Designing a nanobody against ribosomal protein bS18

The starting design is a 123-residue nanobody that sits with all three CDR loops against a mostly helical face of small ribosomal subunit protein bS18, from a Candidatus Gottesmanbacteria bacterium.

Target sequence: MRRQYKQSRRPRIIKGRKCYFCENKTFPVYKEVDVLAKFVSERGKIIARLKTGVCNKHQSILTKEVKRARFMAILPYVVRASA

Starting nanobody: QVQLQESGGGLVQPGGSLRLSCAASGDLFSDSFRGWYRQAPGHQRELVAVKDSDGFEIYTESVKGRFTISRDNARKMVYLQMNSLKPEDTAVYYCNAAQEVDEYGRVRSEHYWGQGTQVTVSS

Co-folded model of the target and the binder:
């Protein structure tokens, strides 16, 4: 029986999507509400990087900046009962 | 459950200094926001200062340069150093902690409050 530590599964990065922040040479900022809103779902959750193409570095920053924006009440979260 | 306890309030002359302390007990997340609010008689409670776990700070304009928020995550403490105190700083000061919780797939803010400590600045 061959070794079981062989890597058999890796998450796939969706081809054709580039990190918005790398491509635009910018960083997530809590005051940039229209930008942050692109990465937050209708239910207020931060969208997974595999869906958005945001790189690991910028995803970490994005998570913090979205939380700051929610605290400052400048990026609302919404729950839709009929969804 | 999270419980907050303020201390350090009192009577001080204009230009004086006070340091407020707030201890947290219970299941407070390390990435919570910690803050200070104040309420004067006949006024709404207002934000004074807030600090997150990574050094992000916001102050209300009237206290910038005079007040400093700091936190000690190991002791679950937050402090407000108040310098150059003015009569208009007279209020009950409340310690606050805020953290995000996920309820049924939606994100909500959960706020915890202390009982308040009186600060009186009188000539």
């Amino acid at each position: 029986m061959r070794r079981q530590y062989k890597q058999s599964r890796r998450p796939r990065i969706i081809k054709g999507r580039k990190c918005y922040f790398c491509e635009n040479k910018t960083f997530p900022v809590y005051k940039e509400v229209d930008v942050l809103a692109k990465f937050v779902s209708e239910r207020g959750k931060i969208i997974a990087r595999l869906k958005t193409g945001v790189c690991n570095k910028h995803q970490s920053i994005l998570t913090k900046e979205v939380k700051r924006a929610r605290f400052m009440a400048i990026l609302p979260y919404v729950v839709r009962a009929s969804a | 459950q999270v419980q907050l306890q303020e201390s350090g309030g009192g009577l001080v002359q204009p230009g004086g200094s006070l340091r407020l302390s707030c201890a947290a007990s219970g299941d407070l997340f390390s990435d919570s926001f910690r803050g200070w609010y104040r309420q004067a008689p006949g006024h709404q409670r207002e934000l004074v200062a807030v600090k997150d776990s990574d050094g992000f700070e916001i102050y209300t304009e009237s206290v910038k340069g005079r007040f400093t928020i700091s936190r000690d995550n190991a002791r679950k403490m937050v402090y407000l150093q108040m310098n150059s105190l003015k009569p208009e700083d007279t209020a009950v000061y409340y310690c606050n902690a805020a953290q995000e919780v996920d309820e049924y797939g939606r994100v909500r803010s959960e706020h915890y409050w202390g009982q308040g400590t009186q600060v009186t600045v009188s000539s």

The binder's F33, V50 and A98 gather around the target's F71, while its F56 rests on Y30 and R68 and its I58 on M72. Around them, the binder's acidic D31, D52, D54, E100 and D102 pair with the target's K67, R68, K64, R70 and K45, respectively. Numbering runs sequentially along each chain.

Every structure and outcome here is predicted, not measured. Each round applies substitutions to the parent sequence, meaning the best design so far.

The variant with D31->P, Y104->T and R106->K is predicted to bind less tightly than the parent sequence. Proline cannot keep D31's salt bridge to the target's K67, which may matter more than the light touch of Y104 and R106 on target R43. The variant has no reliable pose to confirm this.

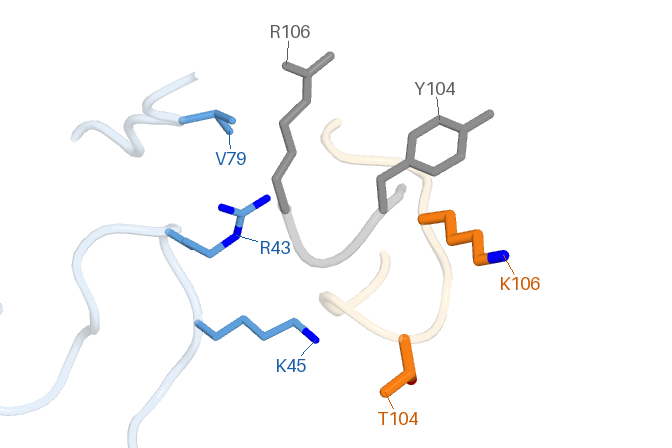
R106->K and Y104->T, with old side chains in gray and new in orange, near the target's R43, K45 and V79 in blue. Here and below, any dashes link polar atoms that lie close in one sampled model; some don't hold up in repeat predictions, and the text doesn't count them.

With V50->D, S109->K and H111->Y, the binder is expected to engage the target less readily. Its placement is uncertain, but aspartate would put a charge where valine meets the target's hydrophobic F71, a plausible penalty.

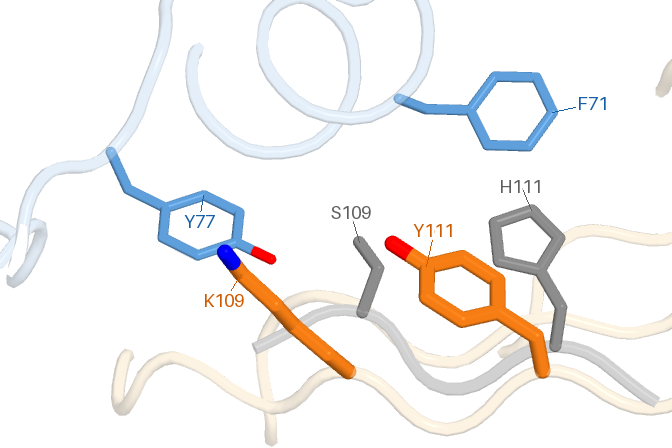
H111->Y and S109->K beside the target's F71 and Y77.

Under V50->A, I58->V and D102->A, the modelled interface becomes weaker. No clear pose emerges. Side chains against the target's F71 and M72 shrink and the charge paired with its K45 disappears, so any of the three could be responsible.

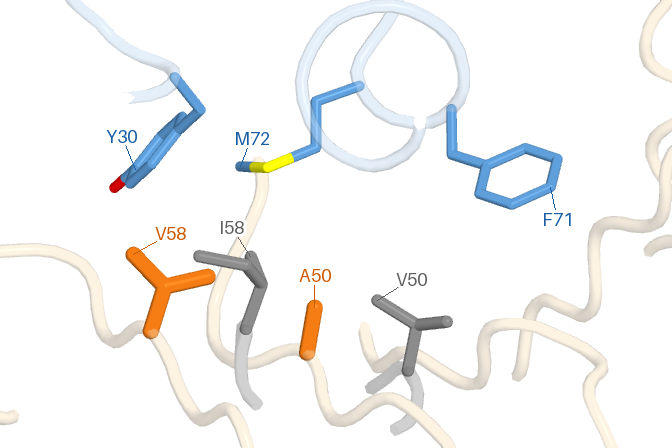
I58->V and V50->A with the target's Y30, F71 and M72.

The D31->Q, E100->Y variant is computed to be a poorer binder. It gives up the acids that pair with the target's K67 and R70, which may be why it finds no dependable pose.

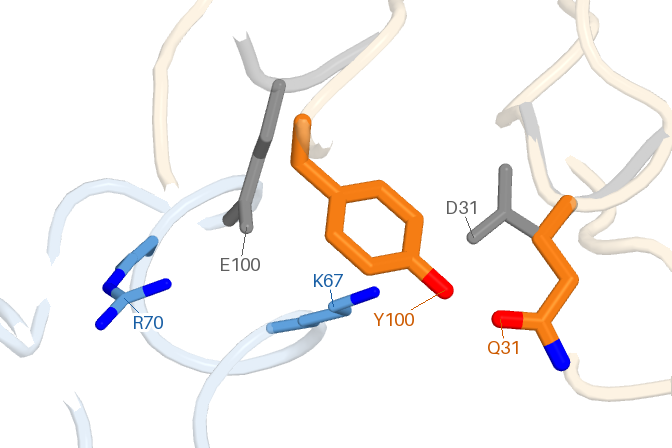
E100->Y and D31->Q near the target's K67 and R70.

Applied to the parent sequence, F33->Y and E100->S are predicted to disfavor binding. Serine cannot form the salt bridge to the target's R70, and tyrosine adds a hydroxyl where F33 nestles among target K67, R68 and F71. The new contacts are unresolved.

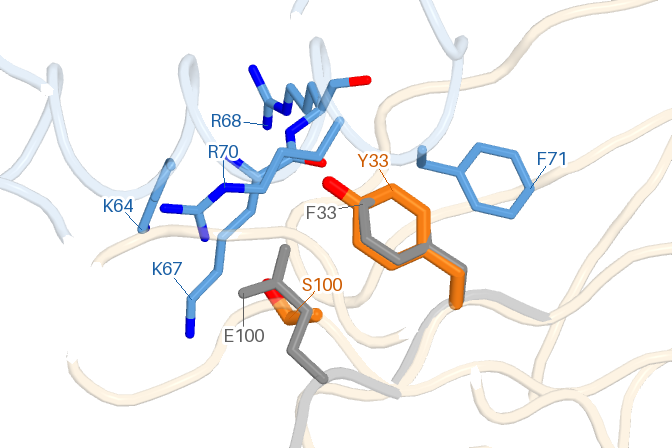
F33->Y and E100->S among the target's K64, K67, R68, R70 and F71.

For F33->Y, R108->H and H111->Y, the computed binding outlook is negative. In the parent sequence, R108 has no stable partner and H111 only grazes the target's F71. That makes the well-packed F33 the natural suspect, though there is no trustworthy pose to check.

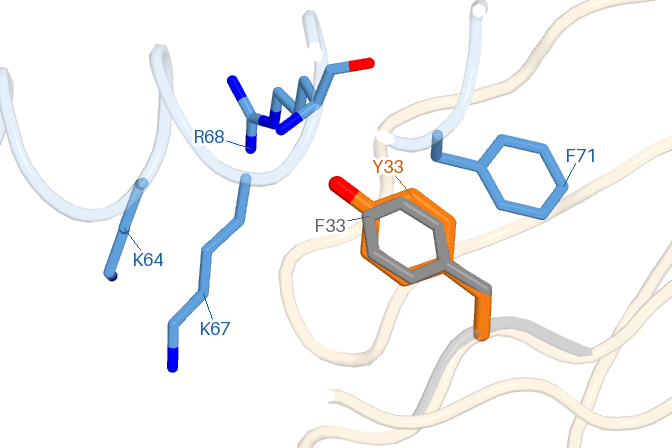
F33->Y with the target's K64, K67, R68 and F71.

The complex carrying D52->P and R108->W is predicted to hold less tightly than that of the parent sequence. Its geometry is uncertain, but proline removes the charge facing the target's R68 and may also distort CDR2.

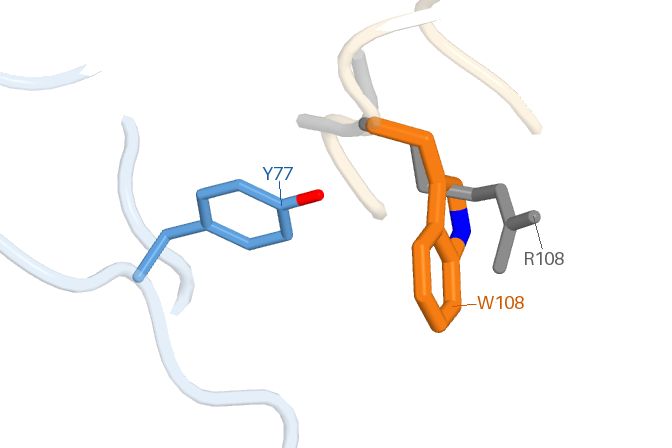
R108->W near the target's Y77.

Given F33->N, D52->N and V107->Y, the nanobody is expected to bind less readily. It loses an aromatic ring on the target's F71 and an acid at its R68, and adds bulk where valine meets target K45 and R70. It has no convincing pose, and these effects cannot be separated.

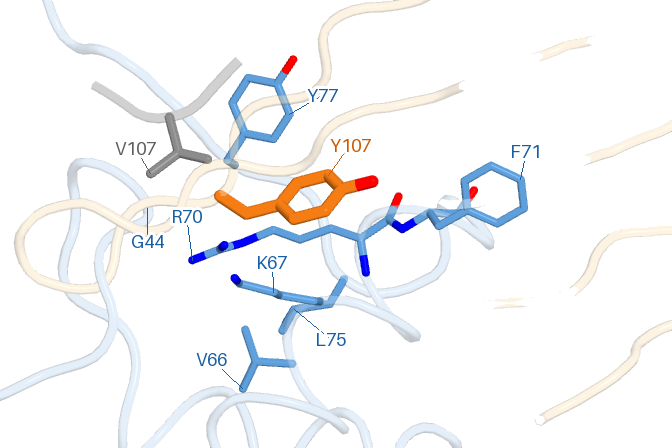
V107->Y amid target residues including G44, K67, R70 and F71.

Under R106->Y and S109->T, the predicted interface grows stronger. Arginine only brushed the target's R43, whereas tyrosine lies against both R43 and V79. T109 hydrogen-bonds to target Y77, where serine had no lasting contact. Removing a positive charge beside R43 may help too. Both substitutions enter the parent sequence.

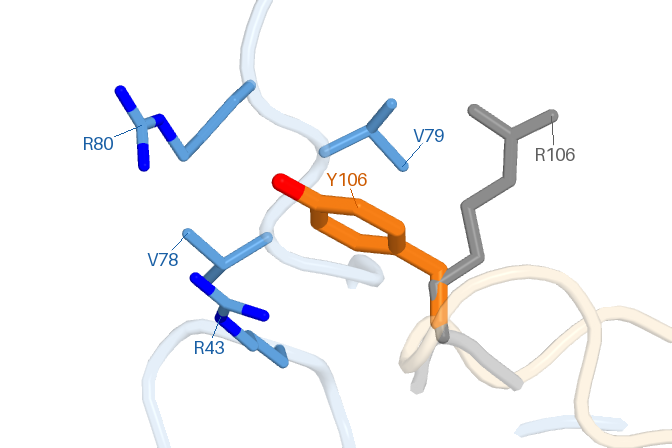
R106->Y with the target's R43, V78, V79 and R80.

The F33->Q, Y106->F variant is modelled as a far poorer binder. It cannot be placed reliably. Position 106 loses only a hydroxyl, so removing F33's ring from the target's K67, R68 and F71 seems the likelier cause.

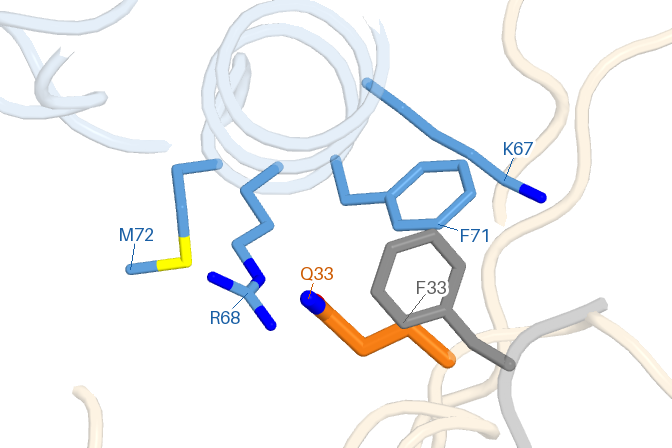
F33->Q beside the target's K67, R68, F71 and M72.

Applied together, Y104->I, G105->E and H111->L are predicted to favor binding greatly. I104 makes a backbone hydrogen bond to the target's K45, where tyrosine had no steady contact. E105 turns glycine's faint touch on target R43 into a salt bridge, and L111 packs against target V78, where histidine only skimmed F71. The pose also shifts, bringing the binder's framework Y37 onto the target's L75, V78 and V79. Both charge pairing and hydrophobic packing may contribute, and all three substitutions carry forward.

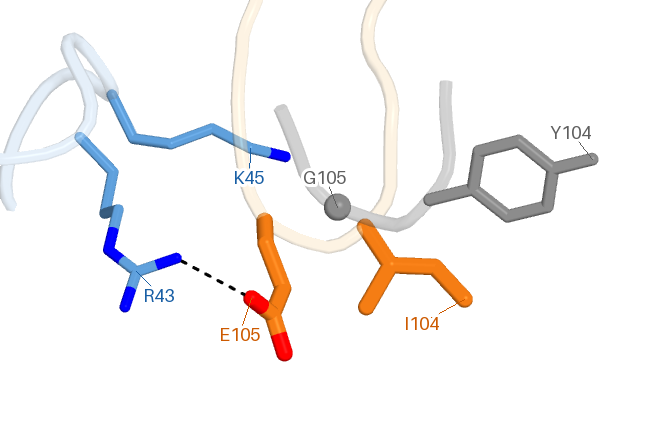
G105->E and Y104->I near the target's R43 and K45.

For D54->E and E100->V, the predicted outlook is strongly negative. E54 keeps the salt bridge to the target's K64, but V100 loses the bridges to K67 and R70 and scarcely reaches the latter. The binder's F56 also comes off target M72. The contacts point to position 100 as the main cost.

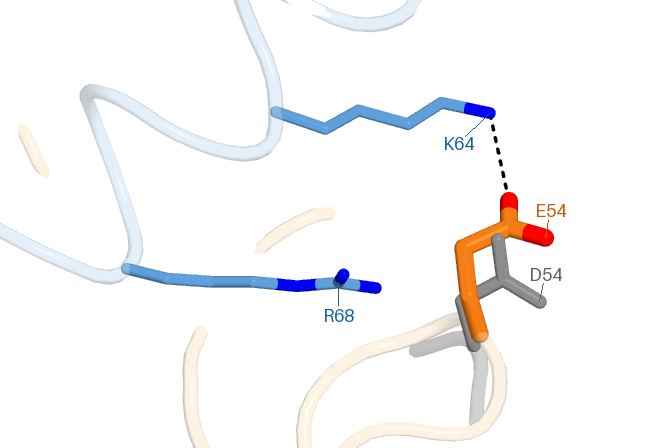
D54->E with the target's K64 and R68.

The variant with F33->L, Y106->Q and L111->F is expected to bind far less tightly than the parent sequence. By now Y106 only grazes the target's R43 and K45, so altered packing at its F71 or V78 is a more plausible cause, although the pose is unresolved.

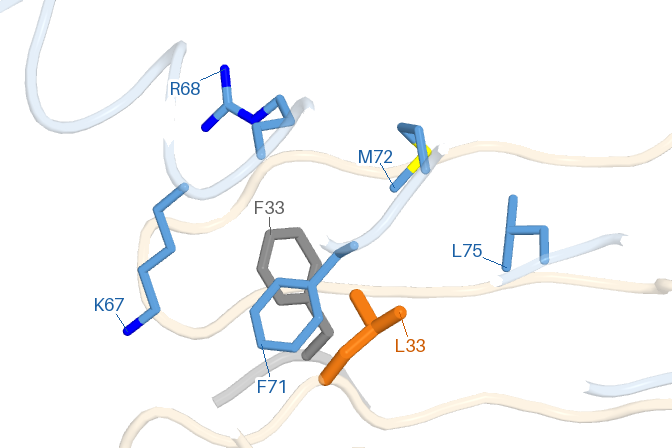
F33->L among the target's K67, R68, F71, M72 and L75.

With F29->S and G55->S, the nanobody is predicted to bind more readily. The contacts do not explain why: position 29 has no stable partner before or after, and position 55 still only brushes the target's R68. The binder's E100 even loses its packing on target R70, though their salt bridge remains. Both serines are kept.

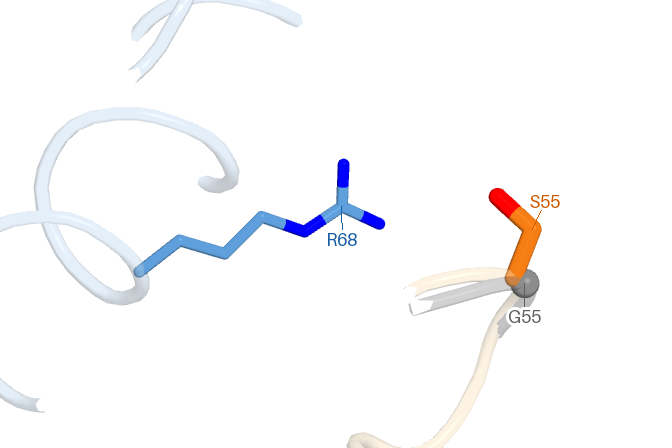
G55->S near the target's R68.

Under F33->T and S55->T, the computed interface becomes much weaker. No firm pose is found. Threonine probably cannot replace the ring's packing on the target's K67, R68 and F71, though the change at position 55 may also contribute.

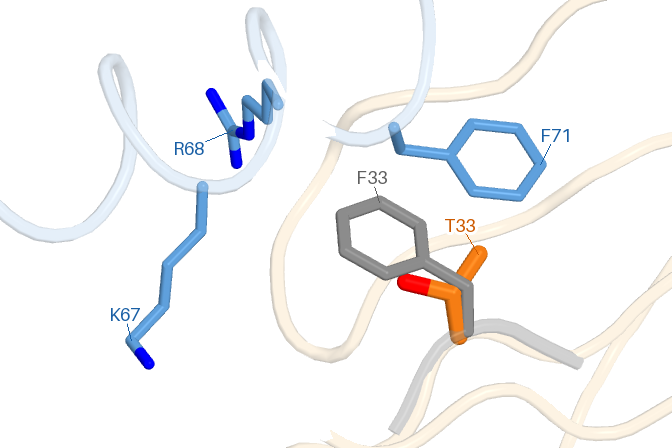
F33->T beside the target's K67, R68 and F71.

The V107->G, L111->H variant is predicted to be a much poorer binder. Glycine gives up valine's packing on the target's R70, and histidine leaves target V78 for glancing contact with F71 and I74. The losses spread: the binder's Y37 parts from V78, its R45 loses a hydrogen bond to the target's A81 backbone, and its E100 loses the bridge to K67.

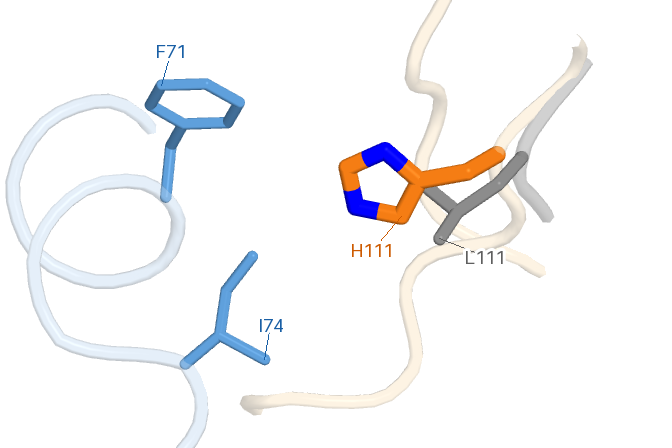
L111->H with the target's F71 and I74.

The best design comes from round fourteen and carries F29->S, G55->S, Y104->I, G105->E, R106->Y, S109->T and H111->L. It is predicted to bind far better than the start, with moderate confidence in the modelled interface.

Final nanobody: QVQLQESGGGLVQPGGSLRLSCAASGDLSSDSFRGWYRQAPGHQRELVAVKDSDSFEIYTESVKGRFTISRDNARKMVYLQMNSLKPEDTAVYYCNAAQEVDEIEYVRTELYWGQGTQVTVSS

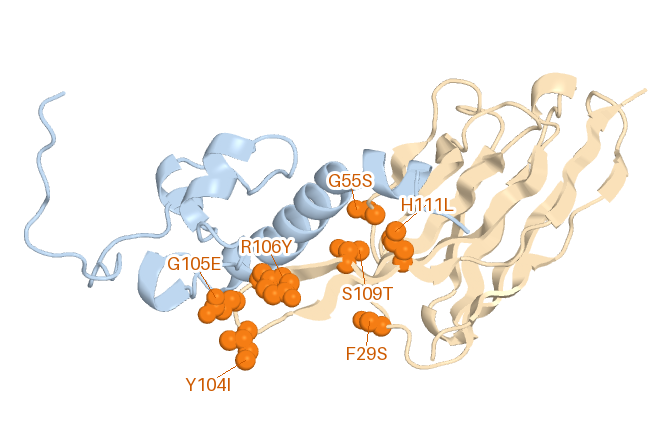
The final complex, with the target in pale blue, the binder in pale orange and side chains that differ from the start as orange spheres.

Against this target, the predictions favor a hydrophobic center bordered by acids. The binder's F33, V50 and A98 cover the target's F71, with binder F56 alongside on Y30, R68 and M72. Acids at binder positions 31, 52, 54, 100 and 102 meet the target's lysines and arginines, and E100 bridges both K67 and R70.

They also favor covering the target's hydrophobic I74, L75, V78 and V79, here with the binder's T109, L111 and framework Y37 and W113. Elsewhere in CDR3, V107 packs against target R70, and positions 103 and 104 make backbone hydrogen bonds to target K45. Y106 and E105 arrive in improving rounds, but neither is among the final design's main contacts.

The changes to avoid are replacing F33, removing the interface acids, shrinking or charging V50, and stripping the packing from positions 107 and 111. Every variant with tyrosine, asparagine, glutamine, leucine or threonine at position 33 fares worse in prediction. Since no substitution is tried alone, such recurring patterns are firmer guides than any single round.